# Reading a nanobody interface on ribosome-binding factor A, edit by edit

The target is ribosome-binding factor A (RbfA) from Gimesia, a bacterial protein that helps mature the small ribosomal subunit. The binder is a nanobody, a single antibody domain that usually grips through three loops, CDR1 to CDR3. Both the structures and the verdicts on binding here were computed, the verdicts from how the predicted interfaces scored; nothing was measured.

Target sequence: MTSRRLAKIAQAILETVSTTILLHLRDPRISNVTVLHVDVAPDVQSAKIYISIMGDEKAKALCMHGLESAKGFIQSKIADRIQTRYTPVIKFVLDSSVKETTDALRLLDELQAERETEESAKEPSSVEEQGTDEES

Starting binder sequence: QVQLQESGGGLVQPGGSLRLSCIASGRTSSLGAMGWFRQVPGKERTFVSGISLRRGRTYYVNSVKGRFTISRDRAKNTVYLQMNSLKPEDTAVYYCAAFDGLLNFFYWGQGTQVTVSS

In silico complex, binder last:
């Protein structure tokens, strides 16, 4: 398997797992999850799915249990998406850099929650939306 | 599908500066943010800086605040990372990332090496 084919498979798995968690899983333990990246083994028989979970240690543990119980369903969605001889056995890996990733996710969620027409933050000490190069 | 192309990495001395660029191409209308992650071999990929594509709000991990500046060129779908006062600890592969706010996942570039050593 070429490195280019592995990268395409990894991206397909990433997209499939992300959309499955977002749109198809109803387990209340599974929330505040973002798939960061996917490493596919060279033989395409296994894949590590690196995730971030926003919450305390109890919430993270519950979410990991929920994801493990949904693993078969998630693997069926992967099998529907990719054209490989075997569907890779997935393993969820909690990313140790969660705090830095959390800042990125929180700010991206802010963008999604605020409509384009909403006013910029009004707090005097808040960072304003103007004054960045992209504004010009 | 979105494609990301990084450039601007290289070798610099401690205290030096580099400017990274990331050009996004393809169907970019669903992107909510772009930013930079970095990875040292054997370690996890970690967030460095990000910028919202709607409002231009910028975000930094504490270890780079005051030294790194992220910015965007609206006309070119390009995000920059100006890295000043570089330290050996900043040595890593820097990946551009773009967040698809509709589908809730990241697109990744191939990475550019930054090496800070004497």

Residues are numbered sequentially along each chain, not by an antibody scheme.

## The starting design

In the starting model, the CDR3 loop supplied much of the greasy contact. Binder F106 lay against target T34, L36 and L108, F99 covered target L108, and F105 rested on target L14, E15 and S18. In CDR2, binder R55 formed a salt bridge with target E114, while Y59 sat on target L107 and hydrogen-bonded to E110. The framework took part too: binder R45 met target H37, F47 met A104, V61 met E100, and W108 hydrogen-bonded to the backbone of L36. Binder E44 touched target Y50 but sat near D95, which has the same charge.

Each step below tried edits on the current lead, meaning the best design so far.

## Step 1: G32Y+F106V

G32, in CDR1, only grazed target L111. F106, in CDR3, rested on target T34, L36 and L108. The edits put a large aromatic residue at 32 and a small aliphatic one at 106.

Introduced into the binder, G32Y+F106V gave an affinity predicted to be compromised, and the starting design remained the current lead. The variant's pose was too uncertain to read new contacts. Valine is smaller than phenylalanine and has no ring, so it may have covered the greasy patch less well, but the pair cannot be separated.

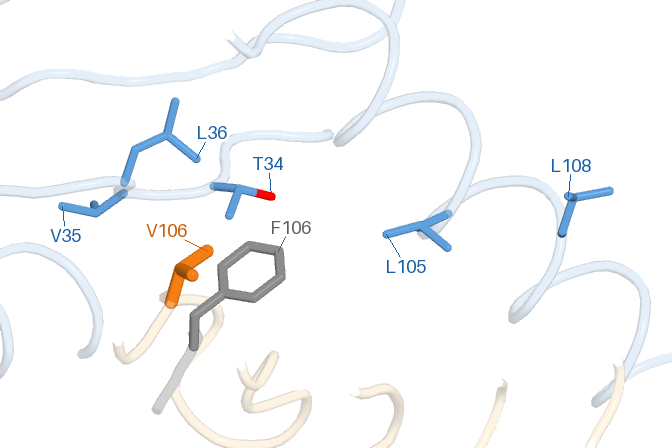
Close-up of F106V, with the old side chain in gray, the new one in orange and target residues, including T34, L36 and L108, in blue. In every panel, a dashed line is a polar contact in that particular model; the discussion ignores those that don't recur across predictions.

## Step 2: N104D+F105G

Both edits fell in CDR3. N104 skimmed target S18, L22 and V33, and F105 lay on L14, E15 and S18.

The N104D+F105G variant's engagement with the target likely faded, so the current lead did not change. Again, no placement was reliable enough to give contacts. Glycine has no side chain to replace what phenylalanine covered, which may account for part of the loss; the share due to N104D is unknown.

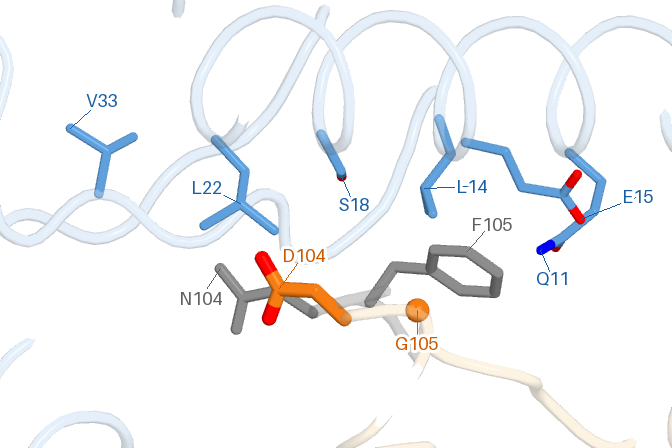
Close-up of N104D and F105G, the variant laid onto the earlier design's pose, with target L14, E15 and S18 among the residues drawn.

## Step 3: I51K+F99I

I51, in CDR2, had no steady contact with the target. F99, in CDR3, sat against target L108.

Logged against the current lead, I51K+F99I came out worse in predicted affinity, and the starting design was kept. The model gave no dependable pose. One edit brought in a positive charge and the other removed an aromatic ring; either could have hurt, and nothing here tells them apart.

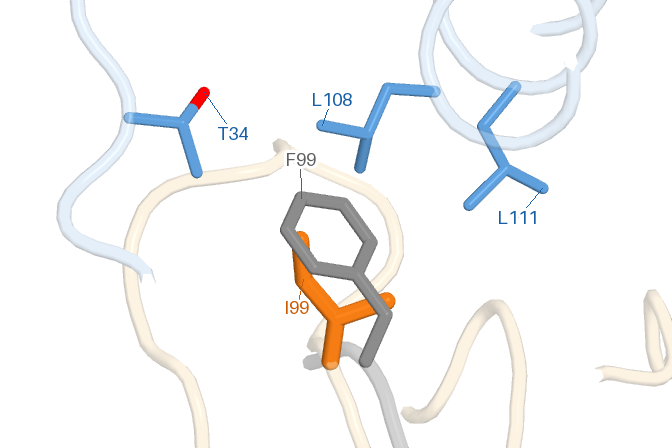
Close-up of F99I, with target T34, L108 and L111 drawn.

## Step 4: G101P+L102V

These neighbors sit in CDR3. G101 had no steady target contact, and L102 only grazed target L22.

Introduced into the binder, G101P+L102V gave an affinity predicted to be improved, and this variant became the current lead. The pose shifted. The backbone of P101 now hydrogen-bonded to target R115, and V102 brushed the same residue. Elsewhere, the backbone of binder W108 gained a hydrogen bond to target Q11, and binder Q110 settled on R4. Proline is more rigid than glycine, so it may have steadied the loop, though the two edits were not tested apart.

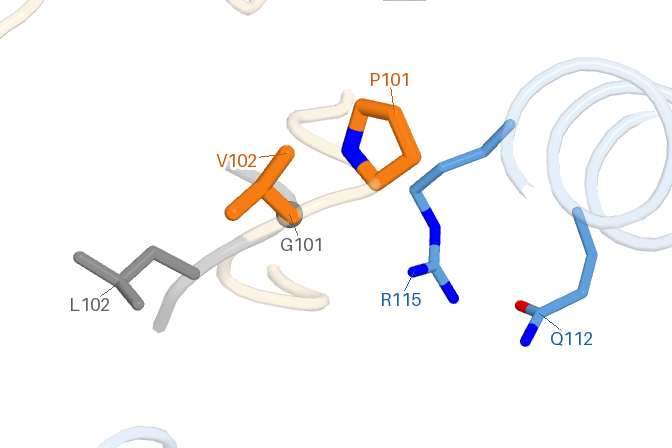
Close-up of G101P and L102V, with target Q112 and R115 drawn.

## Step 5: S52A+F105M

In the current lead, S52 of CDR2 hydrogen-bonded to target E114, and F105 of CDR3 rested on L14, E15 and S18.

The S52A+F105M variant's engagement with the target likely intensified, and by a large margin; it became the current lead. A52 merely skimmed target L107, L111 and E114. M105 kept its hold on E15 and S18, while binder F106 now reached L14, and R74 in the framework touched S136. A hydrogen bond was given up, so these contacts only partly explain so large a gain.

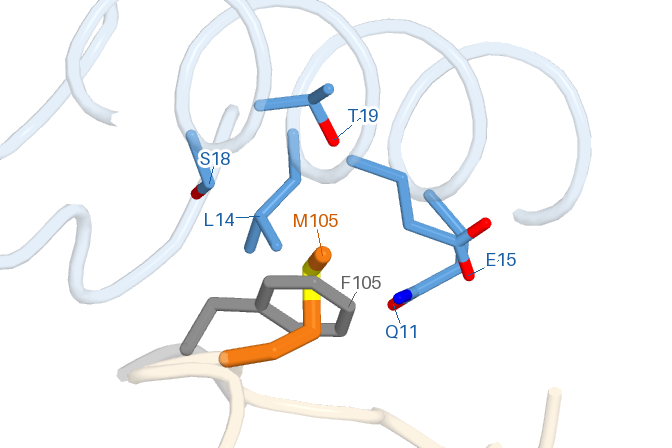
Close-up of F105M, with target L14, E15 and S18 among the residues drawn.

## Step 6: I51Q+N104F

I51 now grazed target L107. In this lead N104 did more than at the start: its side chain hydrogen-bonded to the backbone of target V33, and it also hydrogen-bonded to T34 and lay against it.

Logged against the current lead, I51Q+N104F was predicted far worse and was not carried forward. F104 still touched T34, but both hydrogen bonds were gone. Q51 found no steady partner, and binder R74 lost S136. Phenylalanine's side chain is nonpolar and cannot replace asparagine's hydrogen bonds, a likely part of the drop.

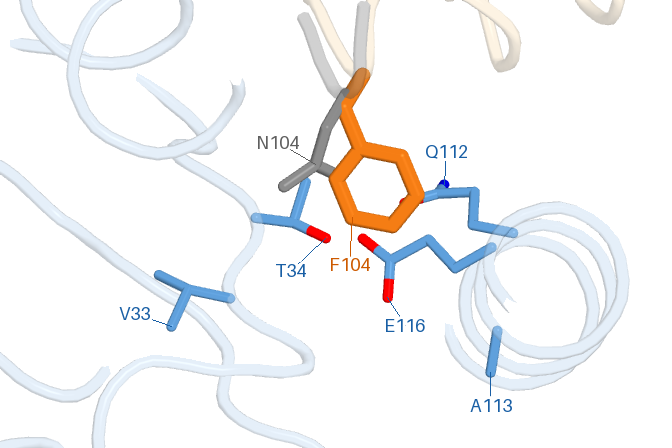
Close-up of N104F, with target V33 and T34 among the residues drawn.

## Step 7: P101R+V102L

P101 grazed target L111 and R115, and V102 brushed R115.

Introduced into the binder, P101R+V102L gave an affinity predicted to be severely compromised, so the current lead stood. The pose shifted: R101 held nothing steadily, and L102 grazed L22 instead. M105 picked up L14, but Y59 lost E110, R74 lost S136 and F106 lost L14. An added arginine near target R115 brings like charges together, which may have disfavored the old arrangement.

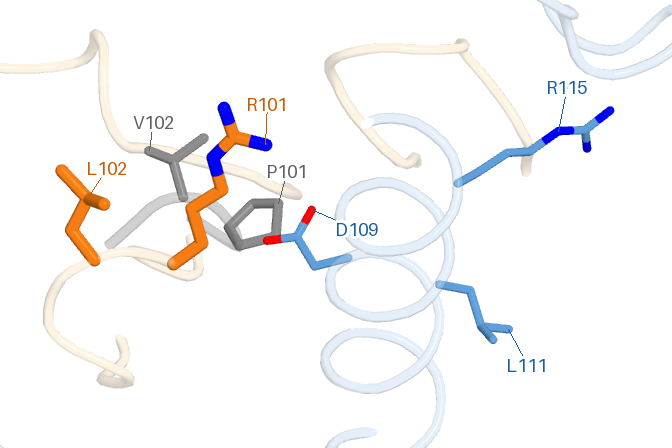
Close-up of P101R and V102L, with target D109, L111 and R115 drawn.

## Step 8: M105Y+F106L

M105 rested on target E15 and S18. F106 covered L14, T34, L36 and L108, and its backbone hydrogen-bonded to Q11.

The M105Y+F106L variant's engagement with the target likely faded, and strongly; the current lead was retained. No trustworthy pose emerged, so the new contacts are unknown. Leucine is greasy but lacks phenylalanine's aromatic ring, which may matter at 106. The effect of M105Y cannot be isolated.

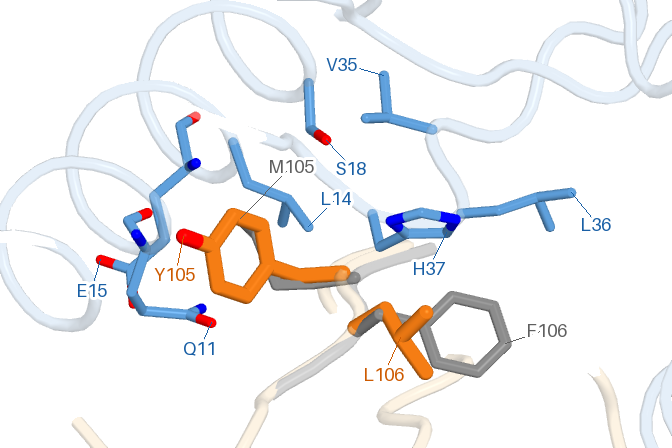
Close-up of M105Y and F106L, the variant laid onto the earlier design's pose, with target L14, E15, S18 and L36 among the residues drawn.

## Step 9: L53N+L103D

L53, in CDR2, had no steady target contact, and L103, in CDR3, only skimmed target L22.

Logged against the current lead, L53N+L103D was predicted far worse, and the lead was unchanged. The variant had no reliable pose. Such slight contacts do not explain so large a loss. Both edits swapped a greasy side chain for a polar or charged one, which may have disturbed the loops themselves.

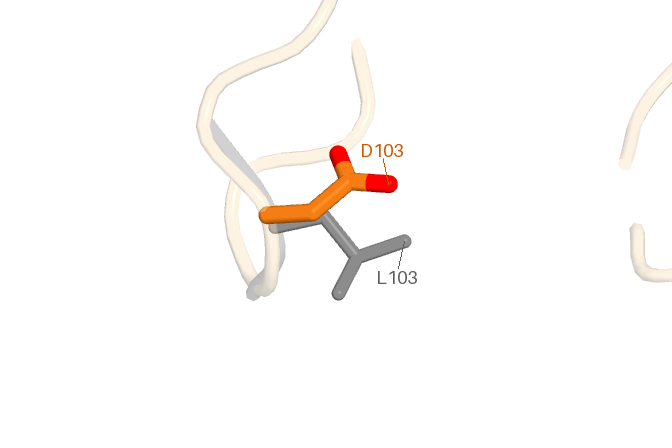
Close-up of L103D, the variant laid onto the earlier design's pose, with no target residue close enough to be drawn.

## Step 10: A33D+F99I

A33, in CDR1, nestled against target L107 and L111. F99 lay on L108 and L111.

Introduced into the binder, A33D+F99I gave an affinity predicted to be severely compromised, and the current lead held its place. The pose could not be trusted. Aspartate puts a negative charge among leucines, a poor match that may have contributed alongside the loss of the ring at 99.

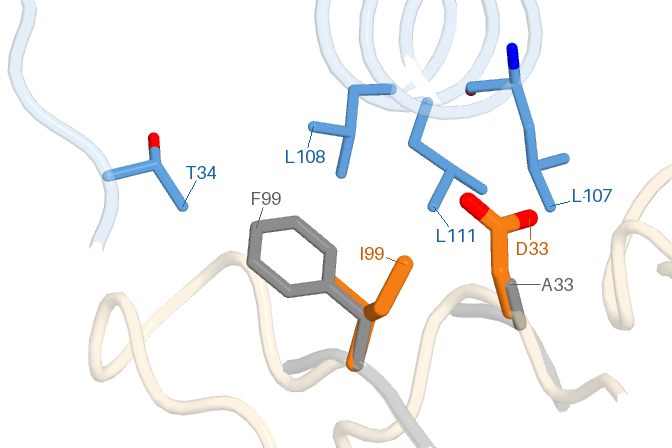
Close-up of A33D and F99I, the variant laid onto the earlier design's pose, with target L107, L108 and L111 among the residues drawn.

## Step 11: G32N+R54Y

G32 grazed target L111. R54, in CDR2, formed a salt bridge with E118, lay against E118 and S136, and hydrogen-bonded to S136 through its backbone.

The G32N+R54Y variant's engagement with the target likely faded by a wide margin, leaving the current lead as it was. N32 only skimmed L108 and L111, and Y54 held nothing steadily. The pose shifted, and framework contacts from E44, T46 and R74 disappeared. Tyrosine lacks the positive charge that paired with E118, a plausible cause.

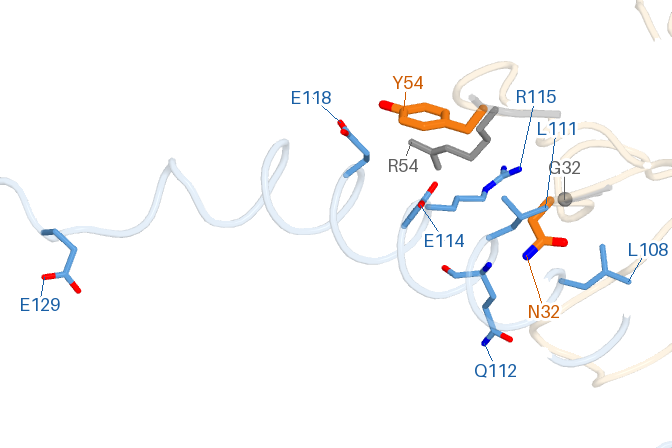
Close-up of G32N and R54Y, with target L111, E114 and E118 among the residues drawn.

## Step 12: Y59F+F99I

Y59, in CDR2, sat on target L107 and E110, while F99 covered L108 and L111.

Logged against the current lead, Y59F+F99I was predicted worse, and the lead did not move. F59 kept the same neighbors, whereas I99 only grazed L107 and L108. The pose shifted: binder Y107 gained E15, but E44, F47 and V61 lost framework contacts. The smaller, ringless side chain at 99 may have gripped less well, though losing tyrosine's hydroxyl cannot be ruled out.

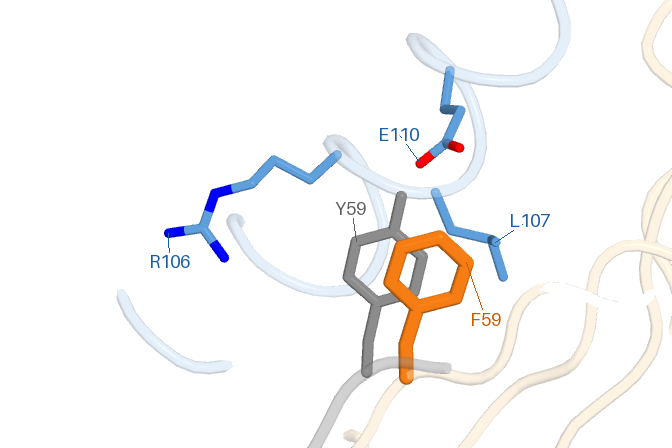
Close-up of Y59F, with target R106, L107 and E110 drawn.

## Step 13: Y59W+F99L

The same two positions changed again: Y59 on target L107 and E110, F99 on L108 and L111.

Introduced into the binder, Y59W+F99L gave an affinity predicted to be severely compromised, and the current lead remained. Both new side chains kept their predecessors' neighbors, and R55 even gained a salt bridge with E118. However, the pose shifted, and E44, F47 and R74 lost contacts with S96, A104 and S136. The contacts at the edited positions do not explain the result.

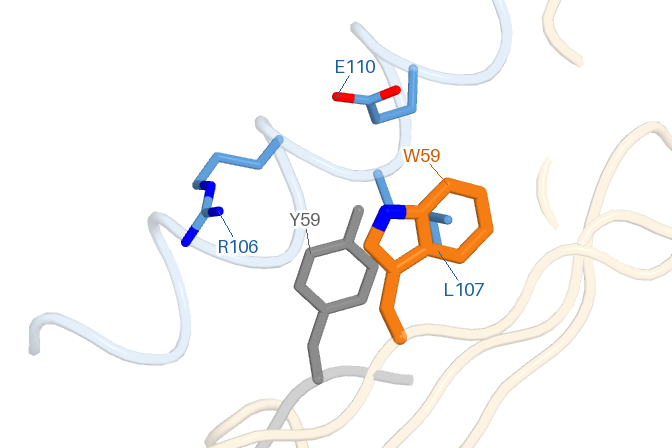
Close-up of Y59W, with target R106, L107 and E110 drawn.

## Step 14: A52N+V102L

A52 skimmed target L107, L111 and E114, and V102 grazed R115.

The A52N+V102L variant's engagement with the target likely faded, again by a large margin, and the current lead was kept. N52 hydrogen-bonded to E110 and E114, and L102 still brushed R115. In the shifted pose F47 touched target T101, but E44, T46 and Y59 lost S96, E100 and E110. The larger, polar asparagine may have disturbed a close fit, so its new bonds did not pay for the change.

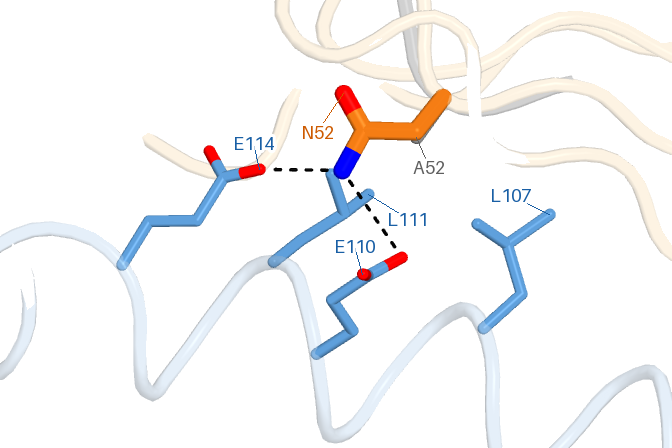
Close-up of A52N, the old binder laid onto the new pose, with target L107, E110, L111 and E114 drawn.

## Step 15: G32F+R55T

G32 grazed target L111, and R55 lay against E114.

Logged against the current lead, G32F+R55T was predicted far worse and was set aside. F32 settled on target R106 and D109, and T55 hydrogen-bonded to D109. The pose shifted, costing A33 its contact with L107, E44 its bond to S96 and T46 its touch on E100. Threonine has no positive charge to suit the acidic surface around E114, which may be part of the reason.

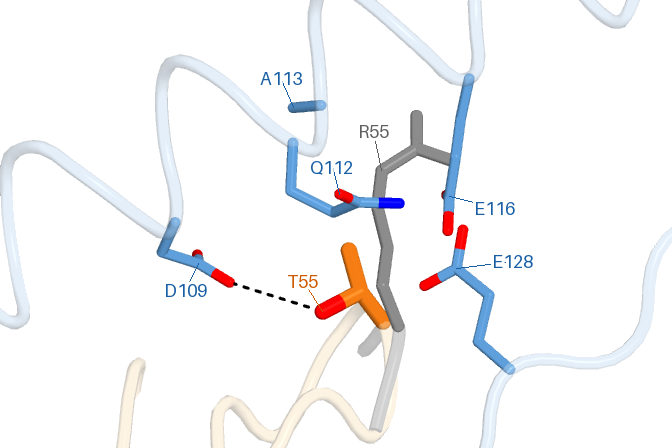
Close-up of R55T, the old binder laid onto the new pose, with target D109 among the residues drawn.

## The overall best

The best design was the variant from step 5, which carries G101P, L102V, S52A and F105M. It was predicted to bind far better than the start, with moderate confidence in its interface.

Final binder sequence: QVQLQESGGGLVQPGGSLRLSCIASGRTSSLGAMGWFRQVPGKERTFVSGIALRRGRTYYVNSVKGRFTISRDRAKNTVYLQMNSLKPEDTAVYYCAAFDPVLNMFYWGQGTQVTVSS

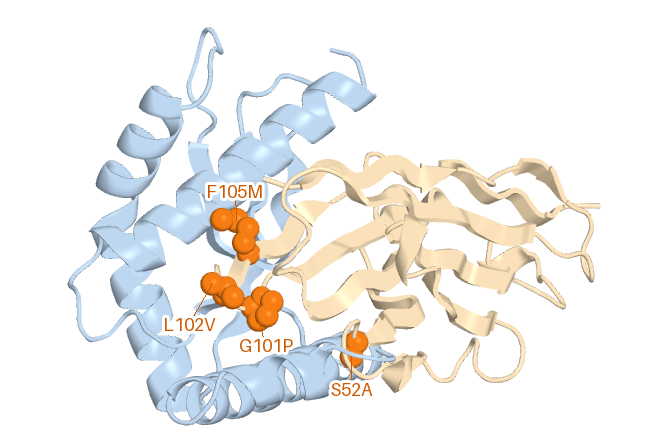
The whole final complex, with the target in pale blue, the binder in pale orange and the side chains that differ from the start as orange spheres.

## What this target wants from a binder

The predictions favor a greasy, aromatic core in CDR3. F106 covers target L14, T34, L36 and L108, and F99 covers L108 and L111; valine or leucine at 106, and isoleucine or leucine at 99, appeared only in weaker variants. Between them, N104 suits the strand edge at V33 and T34, where a polar side chain can hydrogen-bond. At 105, methionine belonged to the strongest design, while glycine and tyrosine came with losses.

Around the target's acidic helical surface, the predictions favor arginine at 54 and 55, near E118 and E114, and tyrosine at 59, beside L107 and E110. The case for Y59 is weaker, since it was only ever changed together with F99.

Small residues seem to suit the closest spots: alanine at 33 and 52, and glycine at 32, where every larger replacement came in a losing pair. Proline at 101 with valine at 102 also looks favorable, though their separate roles are unresolved. Framework residues E44, R45, T46, F47, V61, R74 and W108 help hold the pose, but none was edited, so their own importance is untested.

What the predictions advise against is charge among the leucines, loss of arginine near the acids, and trading a good fit for an extra hydrogen bond. Because all the edits came in pairs, these remain leads to test one at a time.